Scientist: The target is the putative N-acetyltransferase YsnE from Alphaproteobacteria: MVELVQAEEEAQLEAVRTLMRGFVEWHLERHNEYVSLIRKYFDPVKFEAELADLPGAFRPPGGRLYLAVEDGEALGCIALQDLGDGVCEMKRLFVAPGHHGRGLGRLLALRVIEEAVAIGYHTMRLDTGPKQAEAQGLYTRLGFRRIDPYYELDPEMRDWLIFMERDLTAPVVDRA

The starting minibinder has 63 residues: MTEKEKAIKYAQEVLDAVKAGDKEKLAKINFQSIDGTKLYEIVLDNFSPEDAEIILDAVDDLV

The two are predicted to dock like this:
Amino acid sequence: MVELVQAEEEAQLEAVRTLMRGFVEWHLERHNEYVSLIRKYFDPVKFEAELADLPGAFRPPGGRLYLAVEDGEALGCIALQDLGDGVCEMKRLFVAPGHHGRGLGRLLALRVIEEAVAIGYHTMRLDTGPKQAEAQGLYTRLGFRRIDPYYELDPEMRDWLIFMERDLTAPVVDRA
Amino acid sequence: MTEKEKAIKYAQEVLDAVKAGDKEKLAKINFQSIDGTKLYEIVLDNFSPEDAEIILDAVDDLV
Repeated sequence: MVELVQAEEEAQLEAVRTLMRGFVEWHLERHNEYVSLIRKYFDPVKFEAELADLPGAFRPPGGRLYLAVEDGEALGCIALQDLGDGVCEMKRLFVAPGHHGRGLGRLLALRVIEEAVAIGYHTMRLDTGPKQAEAQGLYTRLGFRRIDPYYELDPEMRDWLIFMERDLTAPVVDRA
Repeated sequence: MTEKEKAIKYAQEVLDAVKAGDKEKLAKINFQSIDGTKLYEIVLDNFSPEDAEIILDAVDDLV
């Protein structure tokens, strides 16, 4: 049975580090025409510093760092961070390639959306690469829509990244 | 090849890899379409409900 846990113990945090490094490696191989842009987004020095400091920005009460586990094996991860003003960000969704085919990506994304609602966020945002069509399809089905960039980027990165957001509150419309 | 034809070809490759249990192949299949937002509809419209579920469970993991 797959179990989703907040990564807190050092063994769990090390499993997340392995997954996040695997995430970068997998995308460098899969989207090798964008190696320079991927490495700019995941700057090696900054990325390793983030991993060393986990859970970092993903720490409760406003953040989350979820690990999917089955029979002691780490299958995938996802993170949530606070952007301020009732806005959160979904980050670091990854399913280990040996475990593809089970819908774990949807499971992880739904869990962090549910948790963001429970925490009290009104808006969830994310960024993703233009060639991550599978991720874009998943996020669209989960209610995300494209928006303009929400943080400063140089022109090359701004033209390359896709930004999306979802309203975490129910719209109050003519329901009578 | 149209966007729809590319999506159907991709979805069939995913389905075949899953049914064969070829996790290495599944992990390396790459969707070449720019517009991933239509992939869900195309799968539902062109595959049986059983096959569509298999495809989408796998596609949602290729993130």

Where does it sit?

Colleague: Its last helix and tail lie against the target's Leu93 to Arg106 stretch and the helix carrying Glu134 and Arg141. Its second helix and following loop reach target Trp26 and Arg30. All structures and binding effects here are computed predictions, not experimental findings.

Scientist: Binder Asn30 hydrogen-bonds to target Arg30's backbone, while Ile34 only grazes the target. Is Asn30→Met + Ile34→Leu expected to keep, gain or lose binding?

Colleague: Likely to lose a great deal. Met30 meets target His100 and Glu134, and Leu34 meets target Ala133, but the binder shifts, breaking neighbouring backbone hydrogen bonds. Either mutation could be responsible.

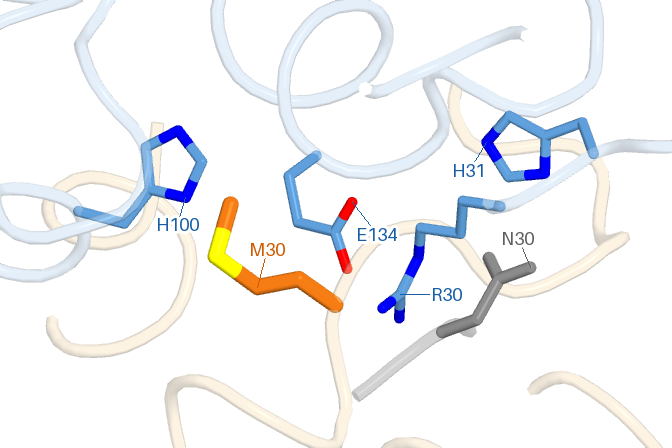
Asn30→Met near target Arg30, His100 and Glu134, with the old side chain gray, the new orange and target residues blue. In every panel, a dashed line is a polar contact in that particular model; only those that persist from model to model count as bonds in the text.

Scientist: Binder Asp60 forms salt bridges with target Arg106 and Arg141. Is it true that Asp60→Glu would leave binding unaffected?

Colleague: No, predicted binding drops. Glu60 trades target Arg141 for Arg175, and binder Asp57 loses its backbone bond to target Gly103. The charge is unchanged, so the extra length probably disturbs the fit.

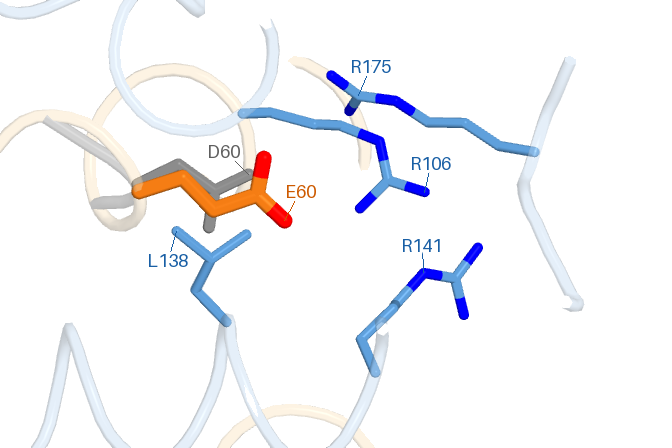
Asp60→Glu among target Arg106, Leu138, Arg141 and Arg175.

Scientist: Binder Ala17, in the first helix, has no lasting target contact. Will the target be bound less tightly after Ala17→Leu?

Colleague: No, more tightly by prediction, making this the current lead. Leu17 makes no steady contact either; it may improve the binder's own packing.

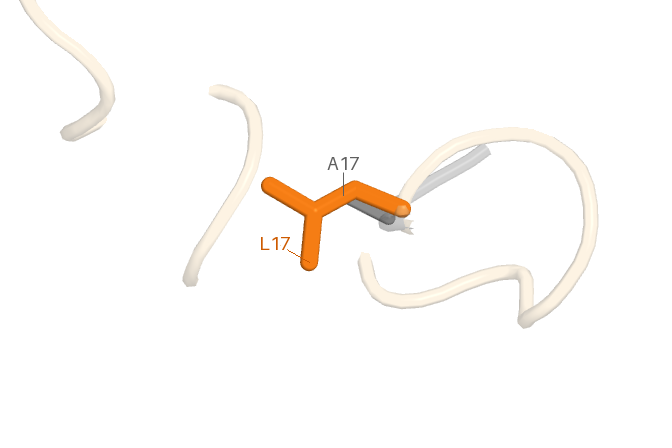
Ala17→Leu, with no target residue close enough to draw.

Scientist: Binder Asp60 pairs with target Arg141, and Asp61 hydrogen-bonds along the target backbone from Gly101 to Gly105. Should Asp60→Tyr + Asp61→Thr keep, gain or lose binding?

Colleague: Likely to lose it heavily. No reliable placement emerges, so new contacts are unknown. Backbone NH groups in glycine-rich loops often cradle anions, which may make removing these carboxylates costly.

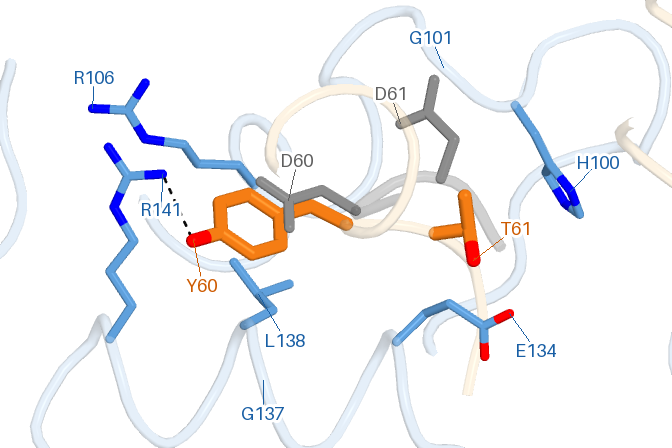
Asp60→Tyr + Asp61→Thr near target His100, Gly101, Arg106 and Arg141.

Scientist: Binder Ala27 touches target Pro97, and its backbone bonds to target Trp26. Would Ala27→Phe leave binding unaffected?

Colleague: No, modelled binding falls sharply. Phe27 rests against target Pro97 and His100, but binder Val63 loses its bond to target His27. The ring may be too bulky here.

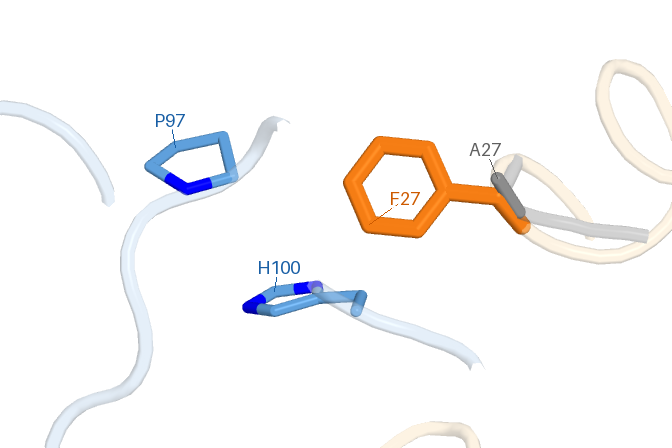
Ala27→Phe beside target Pro97 and His100, with the old binder overlaid on the new pose.

Scientist: Binder Lys6 and Leu44 lack steady target contacts. Is binding weaker after Lys6→Leu + Leu44→Lys?

Colleague: No, it is predicted to be stronger, and both join the current lead. Neither new residue steadily touches the target, so the effect looks indirect. Binder Asn30 and Gln32 gain hydrogen bonds to target Arg30 and His31, while binder Tyr10 releases target Glu134.

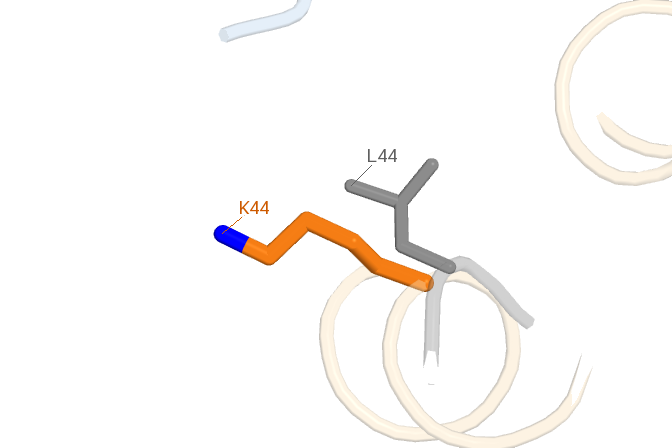
Leu44→Lys, with no target residue near enough to show.

Scientist: Binder Asp60 now pairs with target Arg141 and Arg175, and Leu62 nestles against target Trp26, His100 and Glu134. What is expected of Asp60→Glu + Leu62→Tyr?

Colleague: A large loss of binding. Those partners all remain, so they don't explain it, though binder Gln32 loses target His31. Glu60 is unfavourable alone in an earlier background, and tyrosine may add crowding.

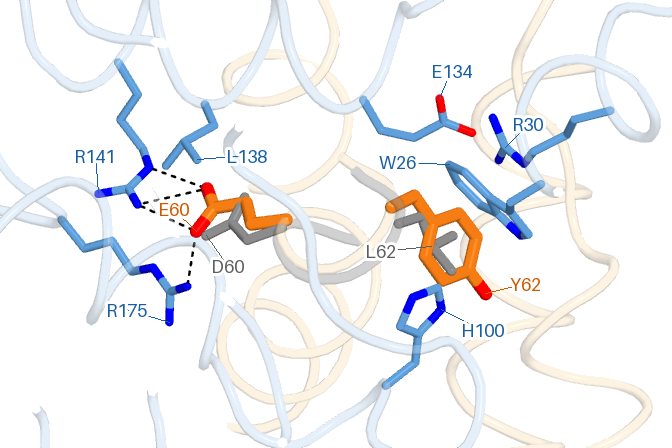
Asp60→Glu + Leu62→Tyr with target Trp26, His100, Glu134, Arg141 and Arg175.

Scientist: Binder Val14 has no steady target contact, while Tyr40 touches target Arg141 and Arg175 and bonds to target Ala176's backbone. Would Val14→Ala + Tyr40→Gly leave binding unchanged?

Colleague: No, predicted binding rises, and this mutant becomes the current lead. Gly40 hardly reaches target Arg141, which binder Leu56 now contacts. Removing the ring may let the helices settle differently, but neither mutation is tested alone.

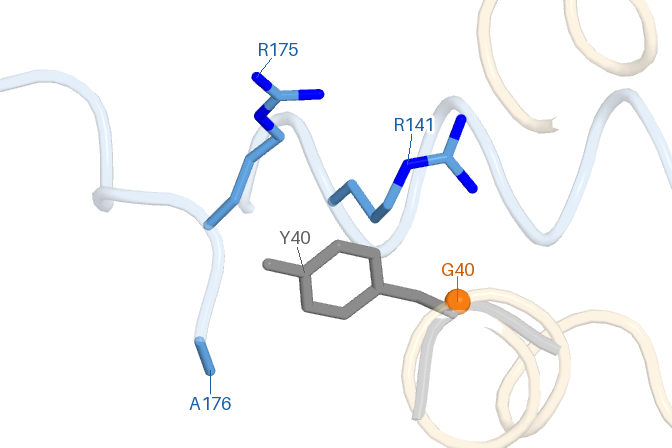
Tyr40→Gly near target Arg141, Arg175 and Ala176.

Scientist: Binder Phe31 lies against target Glu134, and Asp61 holds the target's glycine-rich loop. Will binding be looser after Phe31→Asn + Asp61→His?

Colleague: Yes, much looser in the prediction, with no trustworthy pose to inspect. Histidine probably cannot replace a compact carboxylate in that loop, though Asn31 may also contribute.

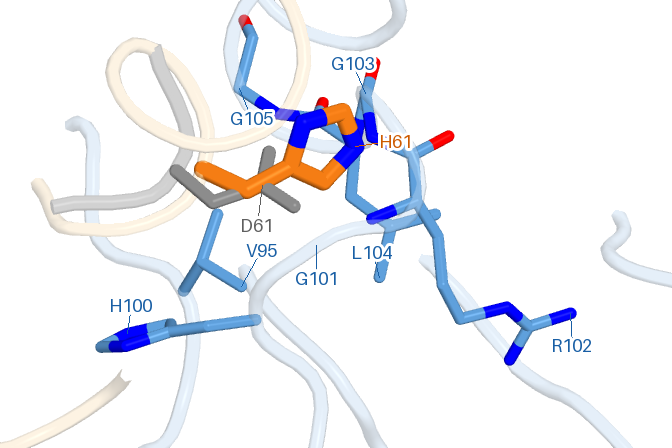
Asp61→His overlaid on the earlier pose, beside target Val95 and His100 through Gly105.

Scientist: Binder Gly36 bonds backbone to backbone with target Gly137, and Lys44 now touches target Arg175. Does Gly36→Asn + Lys44→Gln keep, gain or lose binding?

Colleague: Likely to lose binding. Gln44 bonds to target Arg175's backbone, but Asn36 touches target Ala133 instead of Gly137. A side chain here may hold the backbones apart.

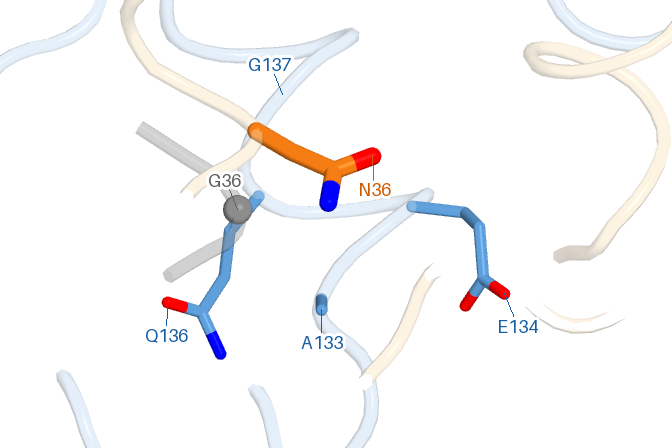
Gly36→Asn near target Ala133, Glu134, Gln136 and Gly137.

Scientist: Binder Leu62 contacts target Trp26, His100 and Glu134. Is it true that Leu62→Trp would make no difference?

Colleague: No, computed binding drops steeply. Trp62 keeps those neighbours and even hydrogen-bonds to target His100, while binder Asn30 loses a bond to target Arg30. As with tyrosine, a large ring may strain the fit.

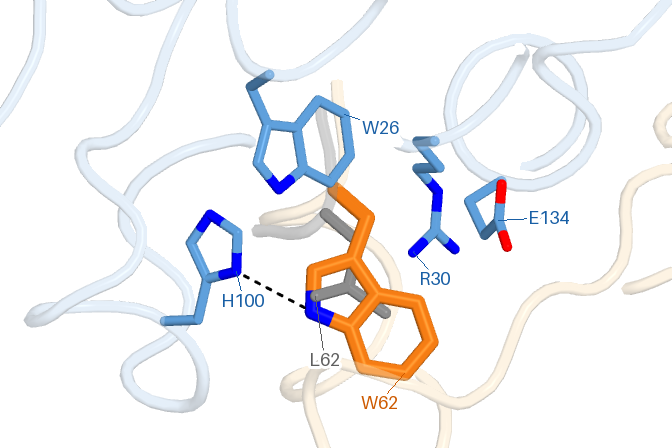
Leu62→Trp among target Trp26, Arg30, His100 and Glu134.

Scientist: Binder Asn30 and the backbone of Ile29 both bond to target Arg30. Will the target be held less tightly after Ile29→Ala + Asn30→Glu?

Colleague: Yes, far less tightly, as modelled. Ala29 keeps the backbone bond, but Glu30 scarcely meets the arginine. Hydrogen-bond geometry seems to matter more here than opposite charge, although losing isoleucine could also loosen the fold.

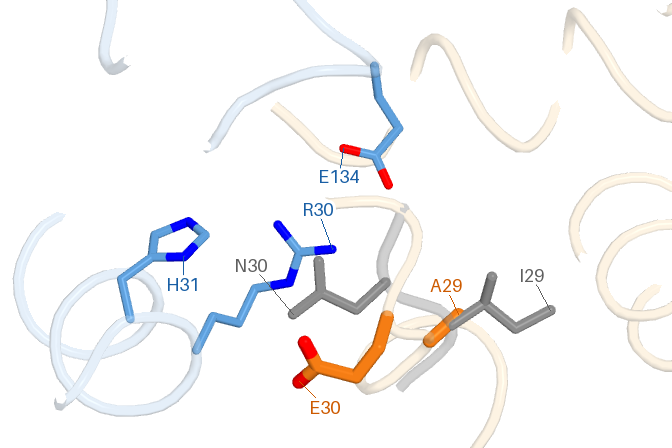
Ile29→Ala + Asn30→Glu near target Arg30, His31 and Glu134.

Scientist: Binder Gly36 bonds to target Gly137, and Glu53 just brushes target Arg175. Should Gly36→Ile + Glu53→Trp keep, gain or lose binding?

Colleague: Likely to lose a lot. Ile36 meets target Ala133 and Trp53 leans on target Arg175, but hydrogen bonds to target Gly137, Gly103 and Arg30 disappear. Bulk replacing glycine is again a plausible cause.

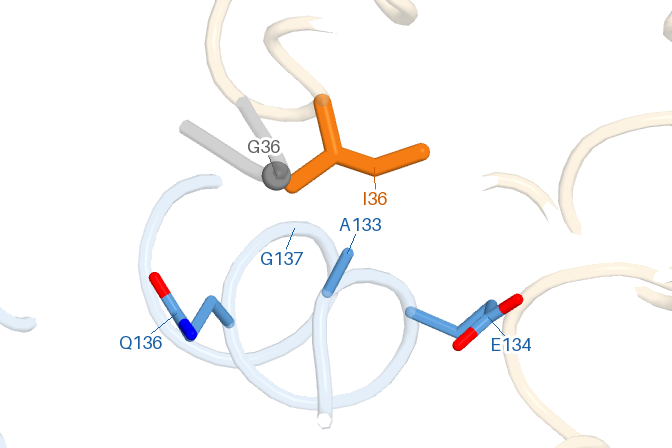
Gly36→Ile beside target Ala133 and Gly137.

Scientist: Binder Leu39 grazes target Ala133, and Leu56 touches target Arg141. Would Leu39→Trp + Leu56→Tyr leave binding unaffected?

Colleague: No, it is predicted to drop. Trp39 bonds to target Ala133's backbone and contacts target Glu134, Gly137 and Arg141, while Tyr56 stays against that arginine. Weakened contacts at binder Asn30 and Gln32 may outweigh these additions.

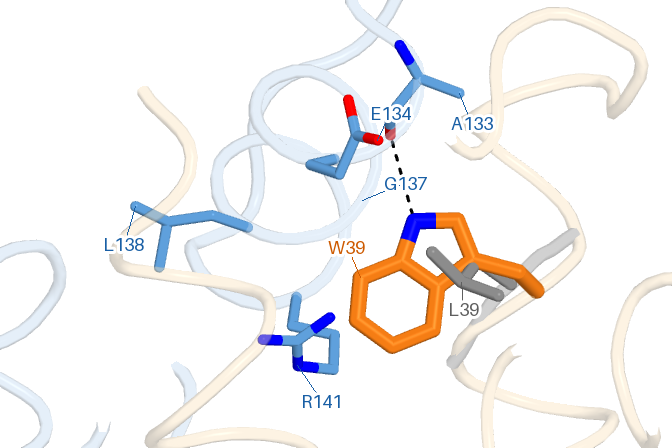
Leu39→Trp against target Ala133, Glu134, Gly137 and Arg141.

Scientist: Binder Leu39 and Ala58 only skim target Ala133 and Gly101, respectively. Is binding weaker after Leu39→Glu + Ala58→Gly?

Colleague: Yes, much weaker by prediction, although Glu39 forms a salt bridge with target Arg141. Binder Ala27 and Asn30 lose bonds to target Arg30. Losing leucine's packing or putting glycine in a helix could destabilise the binder.

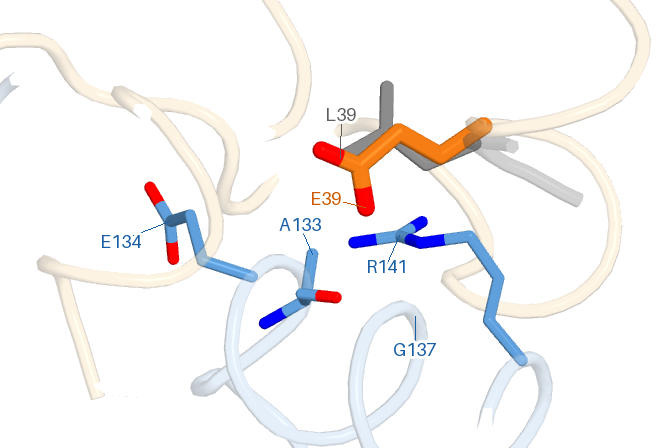
Leu39→Glu near target Ala133 and Arg141.

Scientist: Binder Asn30 bonds to target Arg30, and Asp60 pairs with target Arg141. How should binding fare with Asn30→Met + Asp60→Glu?

Colleague: Likely to fall greatly. Glu60 pairs with target Arg106 and Arg141, but Met30 leaves target Arg30 and the binder shifts. Both Met30 mutants move, suggesting that asparagine helps position the loop.

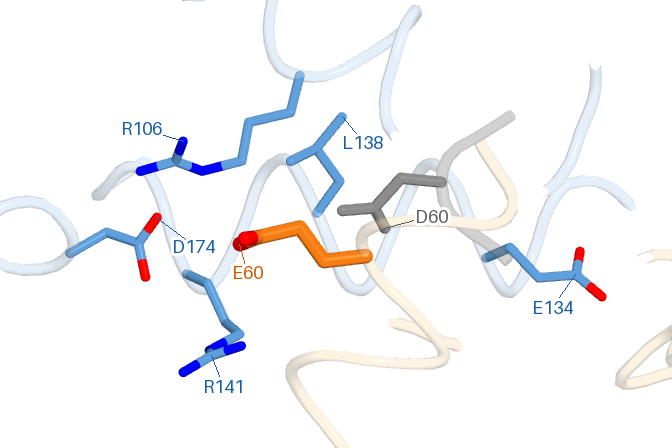
Asp60→Glu with target Arg106, Leu138 and Arg141.

Scientist: Binder Gly36 bonds to target Gly137, and Leu56 rests on target Arg141. Would Gly36→Leu + Leu56→Tyr leave binding as it is?

Colleague: No, expected binding drops sharply. Tyr56 keeps its partner, while Leu36 exchanges the backbone bond for contact with target Ala133 and Glu134. Every Gly36 replacement loses that bond, though each comes with another mutation.

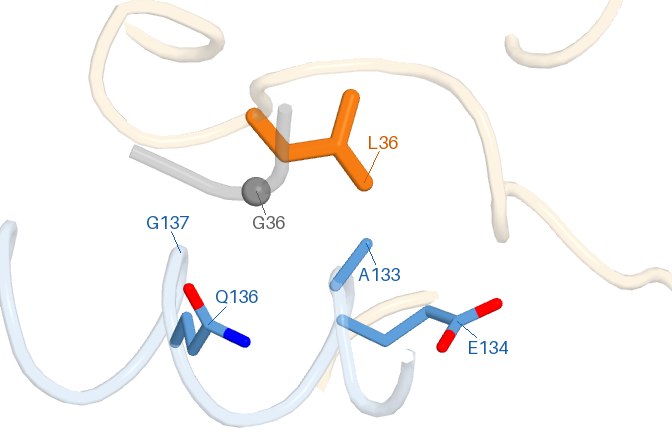
Gly36→Leu beside target Ala133, Glu134 and Gly137.

Scientist: Binder Gln32 bonds to target His31, and Asp60 pairs with target Arg141. Will binding be less tight after Gln32→Thr + Asp60→Ala?

Colleague: Yes, less tight in the model. Thr32 still touches target Lys131 and Ala60 target Leu138, but both polar links vanish. Binder Asp57 picks up target Arg141, perhaps compensating partly.

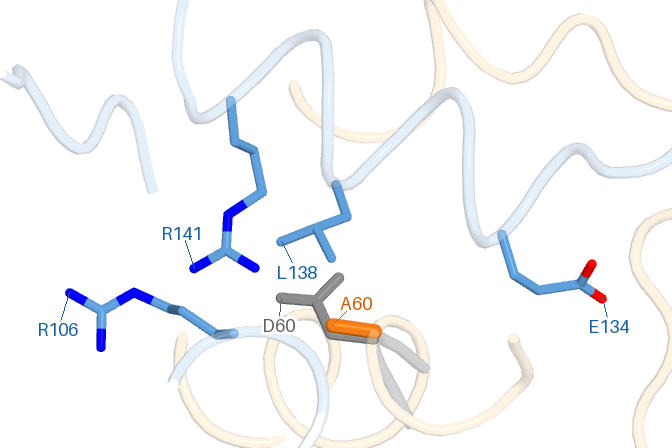
Asp60→Ala near target Arg106, Leu138 and Arg141.

Scientist: Binder Phe31 lies against target Glu134 and bonds to it through its backbone. Is Phe31→Asn alone expected to keep, gain or lose binding?

Colleague: Likely to lose it substantially. Asn31 touches target Ala133 instead, and nearby contacts with target Arg30 and His31 thin out. The ring probably braces this binder loop.

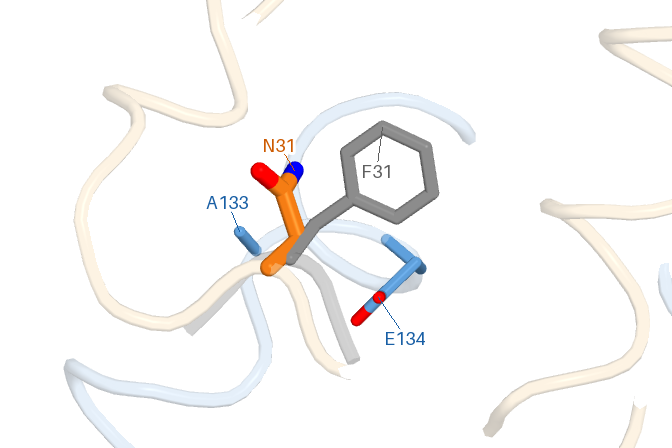
Phe31→Asn beside target Ala133 and Glu134.

Scientist: Which design is best overall?

Colleague: The one carrying Lys6→Leu + Val14→Ala + Ala17→Leu + Tyr40→Gly + Leu44→Lys, predicted to bind far better than the start: MTEKELAIKYAQEALDLVKAGDKEKLAKINFQSIDGTKLGEIVKDNFSPEDAEIILDAVDDLV

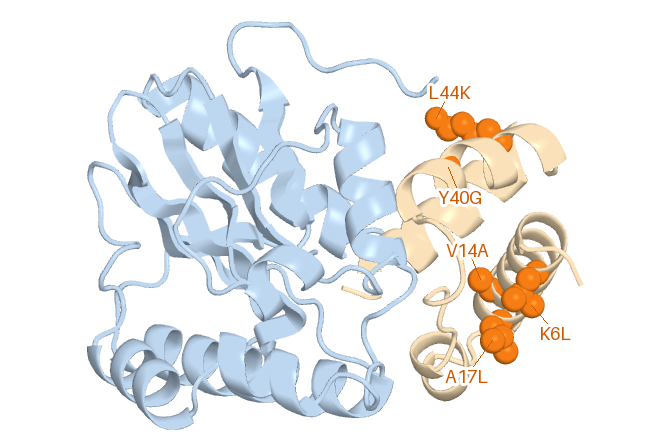
The final complex, with the target pale blue, the binder pale orange and side chains differing from the start as orange spheres.

Scientist: What does this target want from a binder?

Colleague: The predictions favour short acidic side chains on the last helix: Asp61 against the target's Gly101 to Gly105 backbone, and Asp60 beside target Arg141. Next to them, they prefer Leu62 to a large aromatic. In the binder's central loop, they favour polar Asn30 and Gln32 facing target Arg30 and His31, with hydrophobic Phe31 against target Glu134.

They also favour small residues at binder positions 27, 36 and 40, though the evidence for 36 and 40, as for 30, 32 and 61, comes only from paired mutations. Avoid adding bulk or salt bridges at the expense of existing backbone hydrogen bonds. The predicted gains come from mutants that keep the central contact residues and change positions around or behind them.